User: What surface does this binder cover on its target, an N-acetyltransferase domain-containing protein?

Target: MSYSQQDSLLSPLRKAQSRLLYRQGRARDAADQAEVFHHAVMQGASQHYSLAQREAWAGALPRDGSAWLARQALYTTLVAECDGRCVGFLELDATRAHIVTLYVWPSLGGRGIGMQLLELAESQLRDAGMRRVIIEASLCLADSLAHRGWKSHGEEWVERAGERLPRHSMSKGLH

Starting binder: SIEDLDPDDPDDLGKIRKSFVKFLRKNLEIKSYKELKKTKEFKRFARVVTRKGNEIAYQQLQYIFEEFLKRQ

A model of the two together, with the target as the first chain:
């Protein structure tokens, strides 16, 4: 076994981390969006939401890409791509300066993907002259946002299929 | 026009859907799907997206409208 085989093993890991590509969402991403959403909710949110809450939340949209494709007509969609697949996304209502959704594949959590998508959305809104941005942040996200200059305006609840899901209304000034 | 676009091409379908959202933005008085379905403009969009028999594309016009209303 040559030295290049061991270097190749390390190289793919480093290349995968450095080959995150951030771009506009496309129709081909919709199926991956459905899977990212489902797994981010069912596995990624397990520390803050019960199984019943997560099932109600994940069931709000079909697991196939049909709804996510349709939503691309309503929102600016930003995608984090890794190895040709969407592994995270953000939906932005640019006219209302409102981040509608932000989801990242759970096993890739903690790598800054969500924060990079967020920064791109903030930059786009700032370039468009918006003075602030809003989000209804899940409990999974709220503490992270608070540490990044977002202000919480209080806890609220949303109902999905008979379950109550707490979240935080939050905003940030853009300069 | 949207009649020149291919509803089986994902990029063209996206353009048709964005045109539909532009129509909704210009017609905020439409408050229900029942009202929407009576308009000439919706019937035009419906014909274009179903031209090749795609029932899912038709159902997604309703979904888009309902999501649009939530944002108003």
């Amino acid at each position: 076994m040559s030295y290049s085989q061991q270097d190749s093993l390390l190289s793919p890991l480093r290349k995968a981390q450095s080959r995150l590509l951030y771009r506009q969402g496309r129709a081909r991403d919709a199926a991956d969006q459905a899977e990212v959403f489902h797994h981010a909710v069912m596995q990624g949110a397990s520390q803050h939401y019960s199984l019943a809450q997560r099932e109600a939340w994940a069931g709000a949209l079909p697991r196939d890409g049909s709804a996510w494709l349709a939503r691309q007509a309503l929102y600016t969609t930003l995608v984090a791509e890794c190895d040709g697949r969407c592994v995270g996304f953000l939906e932005l209502d640019a006219t209302r300066a409102h981040i509608v959704t932000l989801y990242v594949w759970p096993s890739l959590g903690g790598r800054g993907i969500g924060m990079q998508l967020l920064e791109l959305a903030e930059s786009q809104l700032r370039d468009a002259g918006m003075r602030r941005v809003i989000i209804e942040a899940s409990l999974c996200l709220a503490d992270s946002l608070a540490h990044r200059g977002w202000k919480s305006h209080g806890e609220e609840w949303v109902e999905r299929a008979g379950e109550r899901l707490p979240r935080h209304s939050m905003s940030k000034g853009l300069h | 026009s949207i009649e020149d676009l291919d509803p089986d091409d994902p990029d063209d379908l996206g353009k048709i859907r964005k045109s539909f959202v532009k129509f909704l933005r210009k017609n905020l008085e439409i408050k229900s799907y029942k009202e929407l379905k009576k308009t000439k403009e919706f019937k035009r969009f419906a014909r274009v997206v179903t031209r090749k028999g795609n029932e899912i594309a038709y159902q997604q016009l309703q979904y888009i409208f309902e999501e649009f209303l939530k944002r108003q």

Expert: Binder helices 1 and 4 cover a largely nonpolar helical face running from target Ser66 to Leu74, and reach a polar patch around target Asp93, Arg96 and His98. All structures and binding changes here are computed, not measured.

User: Binder Lys18 rests against target Ala73. Is K18V a gain or a loss?

Expert: A predicted loss. Valine still touches that alanine, so contacts don't explain the drop.

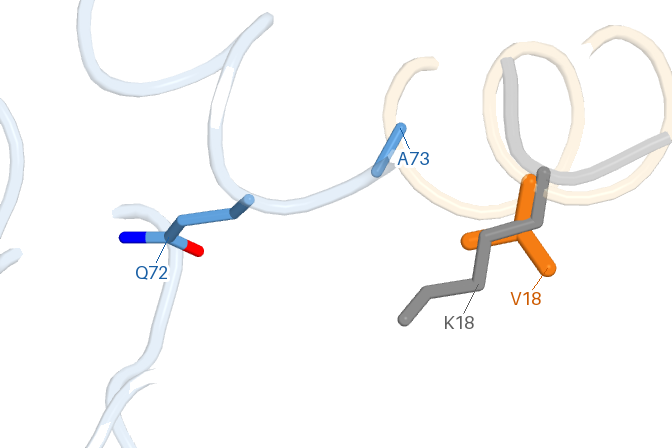
K18V beside target Gln72 and Ala73, with the old side chain gray, the new one orange and target residues blue. In every panel, a dashed line is a polar contact in that particular model; the discussion ignores those that don't recur across predictions.

User: Binder Glu67 forms a salt bridge with target Arg71 and touches target Leu74. Does E67D bind less well than the baseline?

Expert: Yes, far less well by prediction, with no reliable placement on the target. Aspartate keeps the charge but is a carbon shorter, so reach may matter.

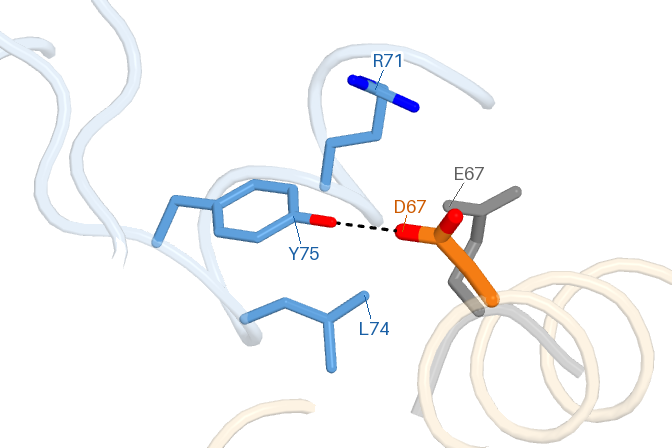
E67D with target Arg71, Leu74 and Tyr75.

User: Binder Gln60 lies against target Ser66. How does Q60L, together with K18V, stack up?

Expert: Far behind in the model, without a trustworthy pose. K18V alone costs less, suggesting that leucine adds harm, at least in this pairing.

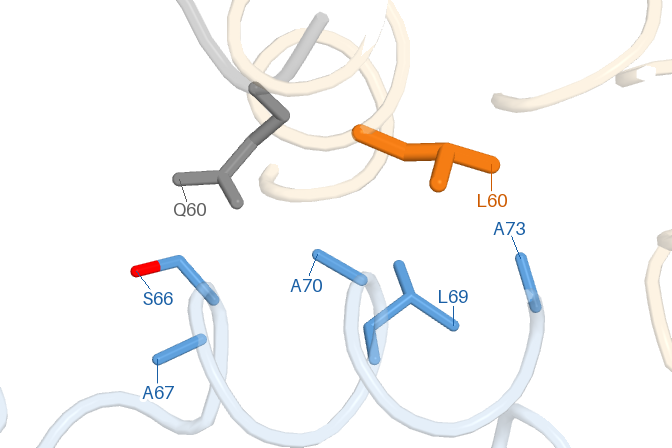
Q60L near target Ser66, Ala67 and Ala70.

User: Binder Val21 sits on target Ala73 and Leu74. Does V21F help or hurt?

Expert: It is expected to hurt. The binder shifts, and phenylalanine touches only target Leu74. The ring is probably too bulky for valine's spot.

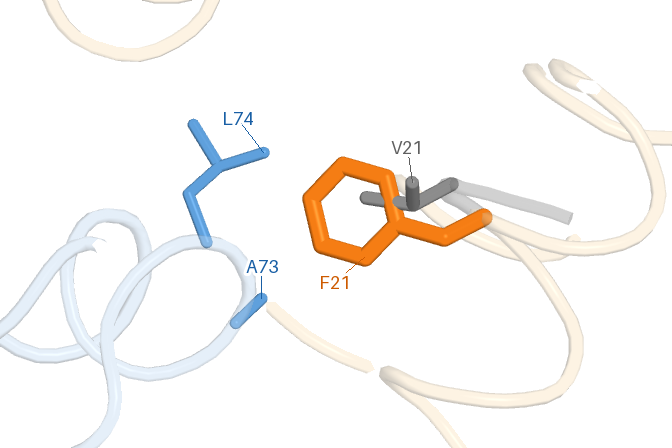
V21F by target Ala73 and Leu74, with the old binder overlaid on the new pose.

User: Binder Arg71 touches target Tyr75, pairs with target Asp93, and hydrogen-bonds to target His98 and, through backbone, Arg96. Binder Glu55 has no consistent contact. Does E55F with R71M bind less well?

Expert: Yes, predicted binding is much weaker. Methionine lies on target Leu74 and Tyr75 without those polar links, and Phe55 finds no steady partner. Hydrogen bonds from binder Tyr63 and Gln72 also vanish. This mutant cannot separate the two mutations' effects.

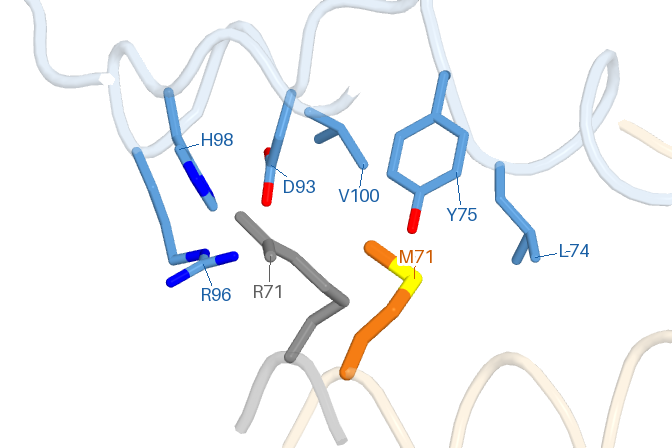
R71M among target Leu74, Tyr75, Asp93 and His98.

User: How does changing those same binder residues, Val21 and Arg71, through V21I and R71I compare?

Expert: It is computed to trail badly. Ile21 keeps valine's contacts, while Ile71 retains only target Tyr75 and the backbone bond to target Arg96. The branched replacement for arginine may fit poorly, though neither mutation is isolated.

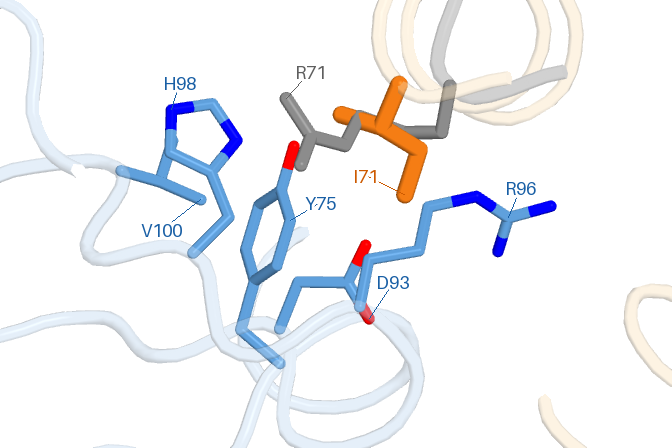
R71I with target Tyr75, Asp93, Arg96 and His98.

User: Binder Arg17 leans on target Ala70. Is R17I a gain or a loss?

Expert: A predicted gain, and the new baseline. Isoleucine keeps that contact, binder Asp9 and Asp11 gain salt bridges to target Arg28, and binder Leu13 meets target Leu69. Binder Glu67 leaves target Leu74, and binder Gln72 loses its hydrogen bond. An uncharged side chain plausibly settles better on this nonpolar patch.

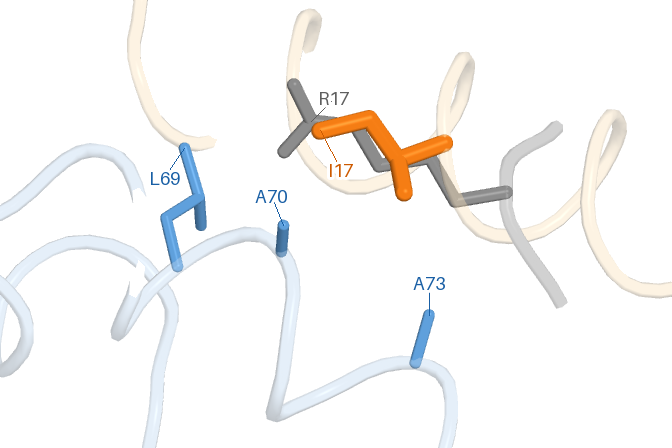
R17I facing target Leu69, Ala70 and Ala73.

User: Binder Ile17 touches target Ala70, and binder Gln60 now hydrogen-bonds to target Ser66. Does I17M with Q60M weaken binding?

Expert: No, modelled binding improves, and both carry forward. Met17 covers target Leu69 and Ala70, while Met60 trades the hydrogen bond for packing across target Ser66, Ala67 and Ala70. Binder Glu67 regains target Leu74. Flexible nonpolar chains may follow this shallow surface well, but the credit belongs to the pair.

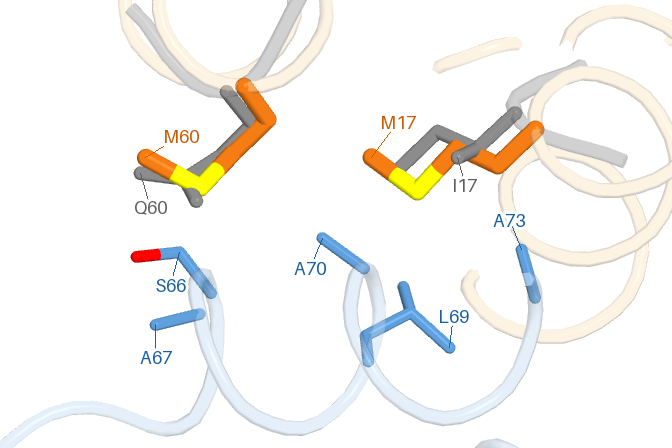
Q60M and I17M along target Ser66, Ala67, Leu69 and Ala70.

User: Binder Arg25 grazes target Ala73 and Leu74, and binder Arg71 pairs with target Asp93 despite lying near positive target Arg96. Where does R25K with R71E land?

Expert: Far behind the baseline, by prediction. Glu71 bonds with target Arg96 and Tyr75 but puts negative charge beside target Asp93, a possible penalty. Lys25 has no stable contact, and binder Met17 loses its packing.

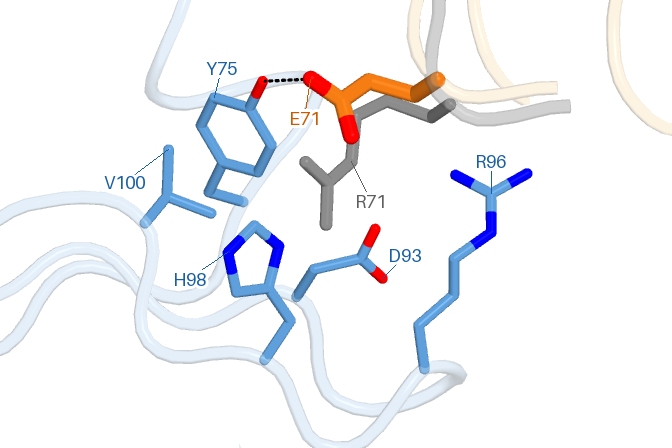
R71E among target Tyr75, Asp93, Arg96 and His98.

User: Binder Pro10 brushes target Ala27, Arg28 and Leu69, while binder Glu67 holds its salt bridge. Is P10V with E67W a gain or a loss?

Expert: A large predicted loss. Val10 meets target Ala27 and Arg28, and Trp67 spreads over target Ala67, Ala70, Arg71 and Leu74. But the salt bridges from binder positions 9 and 67 disappear, along with Met17's packing. The added bulk may displace better interactions.

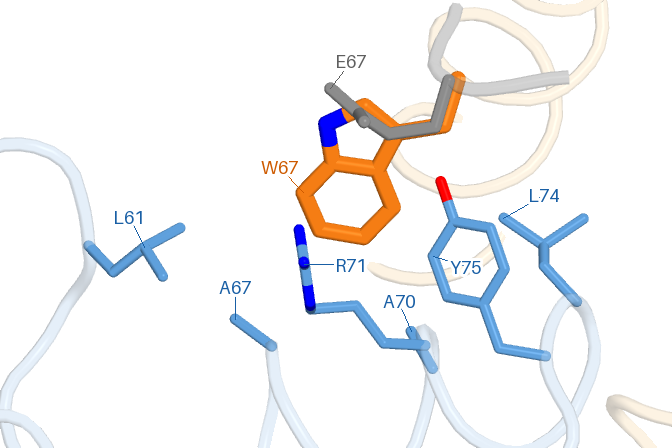
E67W with target Ala67, Ala70, Arg71 and Leu74.

User: Binder Met17 and Val21 together cover target Leu69, Ala70, Ala73 and Leu74. Does M17V with V21P bind less well?

Expert: Yes, far less well in the model. Val17 only skims the surface, Pro21 keeps just target Ala73, and binder Glu67 loses its salt bridge. Valine may be too short, and proline may distort helix 1.

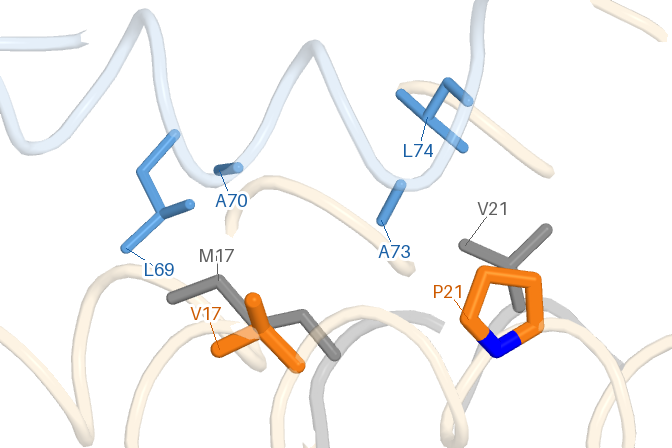
M17V and V21P opposite target Leu69, Ala70, Ala73 and Leu74.

User: Binder Glu67 and Arg71 pair with target Arg71 and Asp93, respectively. How does E67A with R71V stack up?

Expert: It is expected to fall far behind. Ala67 scarcely reaches target Leu74, and Val71 keeps only the backbone bond to target Arg96. Shortening both probably sacrifices too much packing and charge pairing.

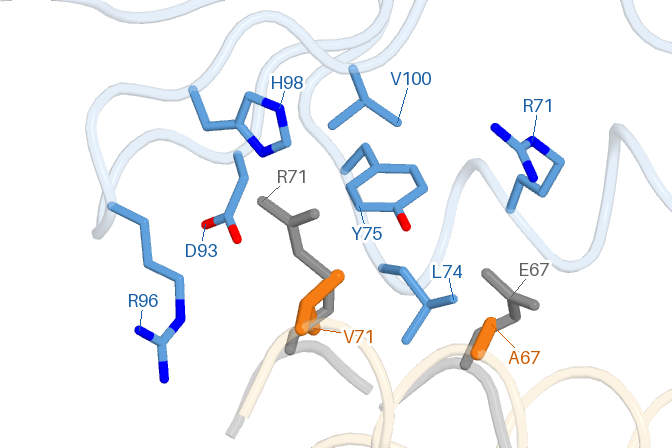
R71V and E67A near target Arg71, Leu74, Asp93 and Arg96.

User: Binder Leu13 touches target Leu69. Binder Tyr63 lies across target Leu61, Ala67, Ala70 and Arg71, hydrogen-bonding to that arginine. Is L13A with Y63S a gain or a loss?

Expert: A heavy predicted loss, with no dependable pose. Both mutations strip away nonpolar surface, a likely cause, though their shares are unknown.

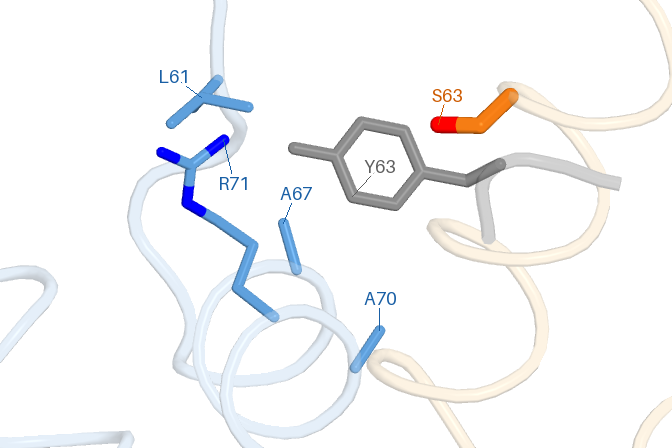
Y63S by target Leu61, Ala67, Ala70 and Arg71, with the mutant overlaid on the earlier pose.

User: Binder Arg71 still engages target Tyr75, Asp93, Arg96 and His98. Does R71M alone bind less well?

Expert: No, about as well by prediction, so the baseline stays. Methionine packs against target Leu74 and Tyr75 and keeps the backbone bond, although binder Met17 loses its contacts. A long nonpolar chain apparently can replace the salt bridge here. That casts suspicion on E55F earlier, but the baseline has changed since.

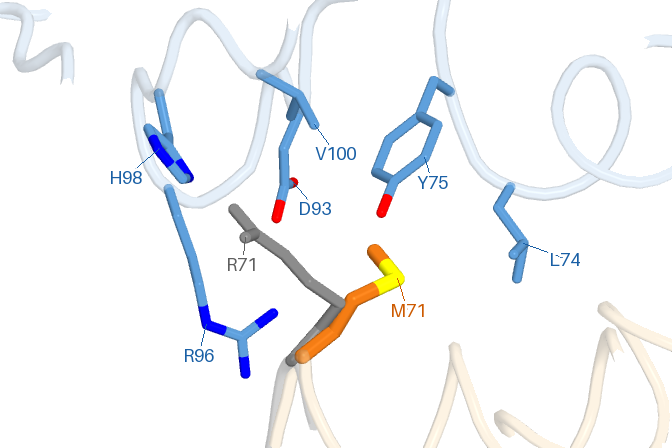
R71M with target Leu74, Tyr75, Asp93 and Arg96.

User: Binder Met17 covers target Leu69 and Ala70, and binder Ile64 covers target Ala70 and Leu74. How does M17Y with I64S compare?

Expert: It comes out ahead in the prediction and becomes the baseline. Tyr17 keeps methionine's partners, while Ser64 hardly touches isoleucine's. Binder Asp11, Leu13 and Ile56 gain contacts with target Arg28, Ser66 and Pro62, respectively, as binder Met60 and Tyr63 leave target Ala70. A larger residue opposite a smaller one may reseat the helices, but neither mutation is isolated.

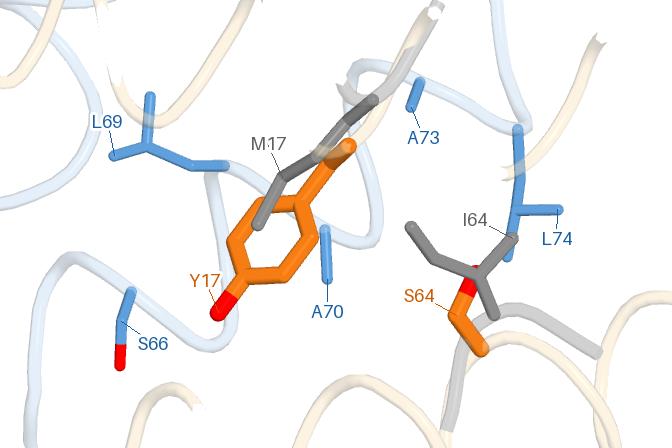
M17Y and I64S around target Leu69, Ala70 and Leu74.

User: Which design is best overall?

Expert: That one, carrying R17Y, Q60M and I64S relative to the start. It is predicted to bind far better than the starting design, with a confidently modelled interface.

Final binder: SIEDLDPDDPDDLGKIYKSFVKFLRKNLEIKSYKELKKTKEFKRFARVVTRKGNEIAYQMLQYSFEEFLKRQ

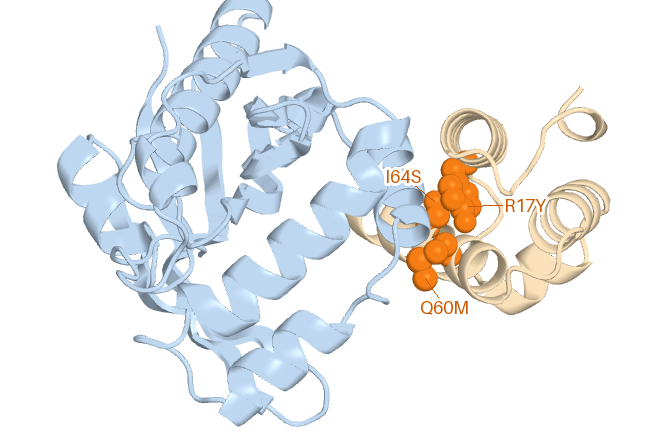
The final complex, with the target pale blue, the binder pale orange and changed side chains as orange spheres.

User: What does this target want from a binder?

Expert: The predictions favor uncharged packing along the target helix from Ser66 to Leu74: binder Leu13, Tyr17, a compact Val21, Met60, Tyr63 and Phe68, with Lys18 retained and serine accepted at 64 alongside Tyr17. At the edges, they favor binder Asp9 and Asp11 facing target Arg28, and a long side chain, arginine or methionine, at binder position 71. Binder position 67 does best as glutamate, which finally hydrogen-bonds to target Tyr75 instead of pairing with target Arg71.

Avoid valine at binder position 18, phenylalanine at 21 and aspartate at 67. Proline at 21, serine at 63, tryptophan or alanine at 67, and branched or acidic residues at 71 also look unfavorable, though that evidence comes only from double mutants.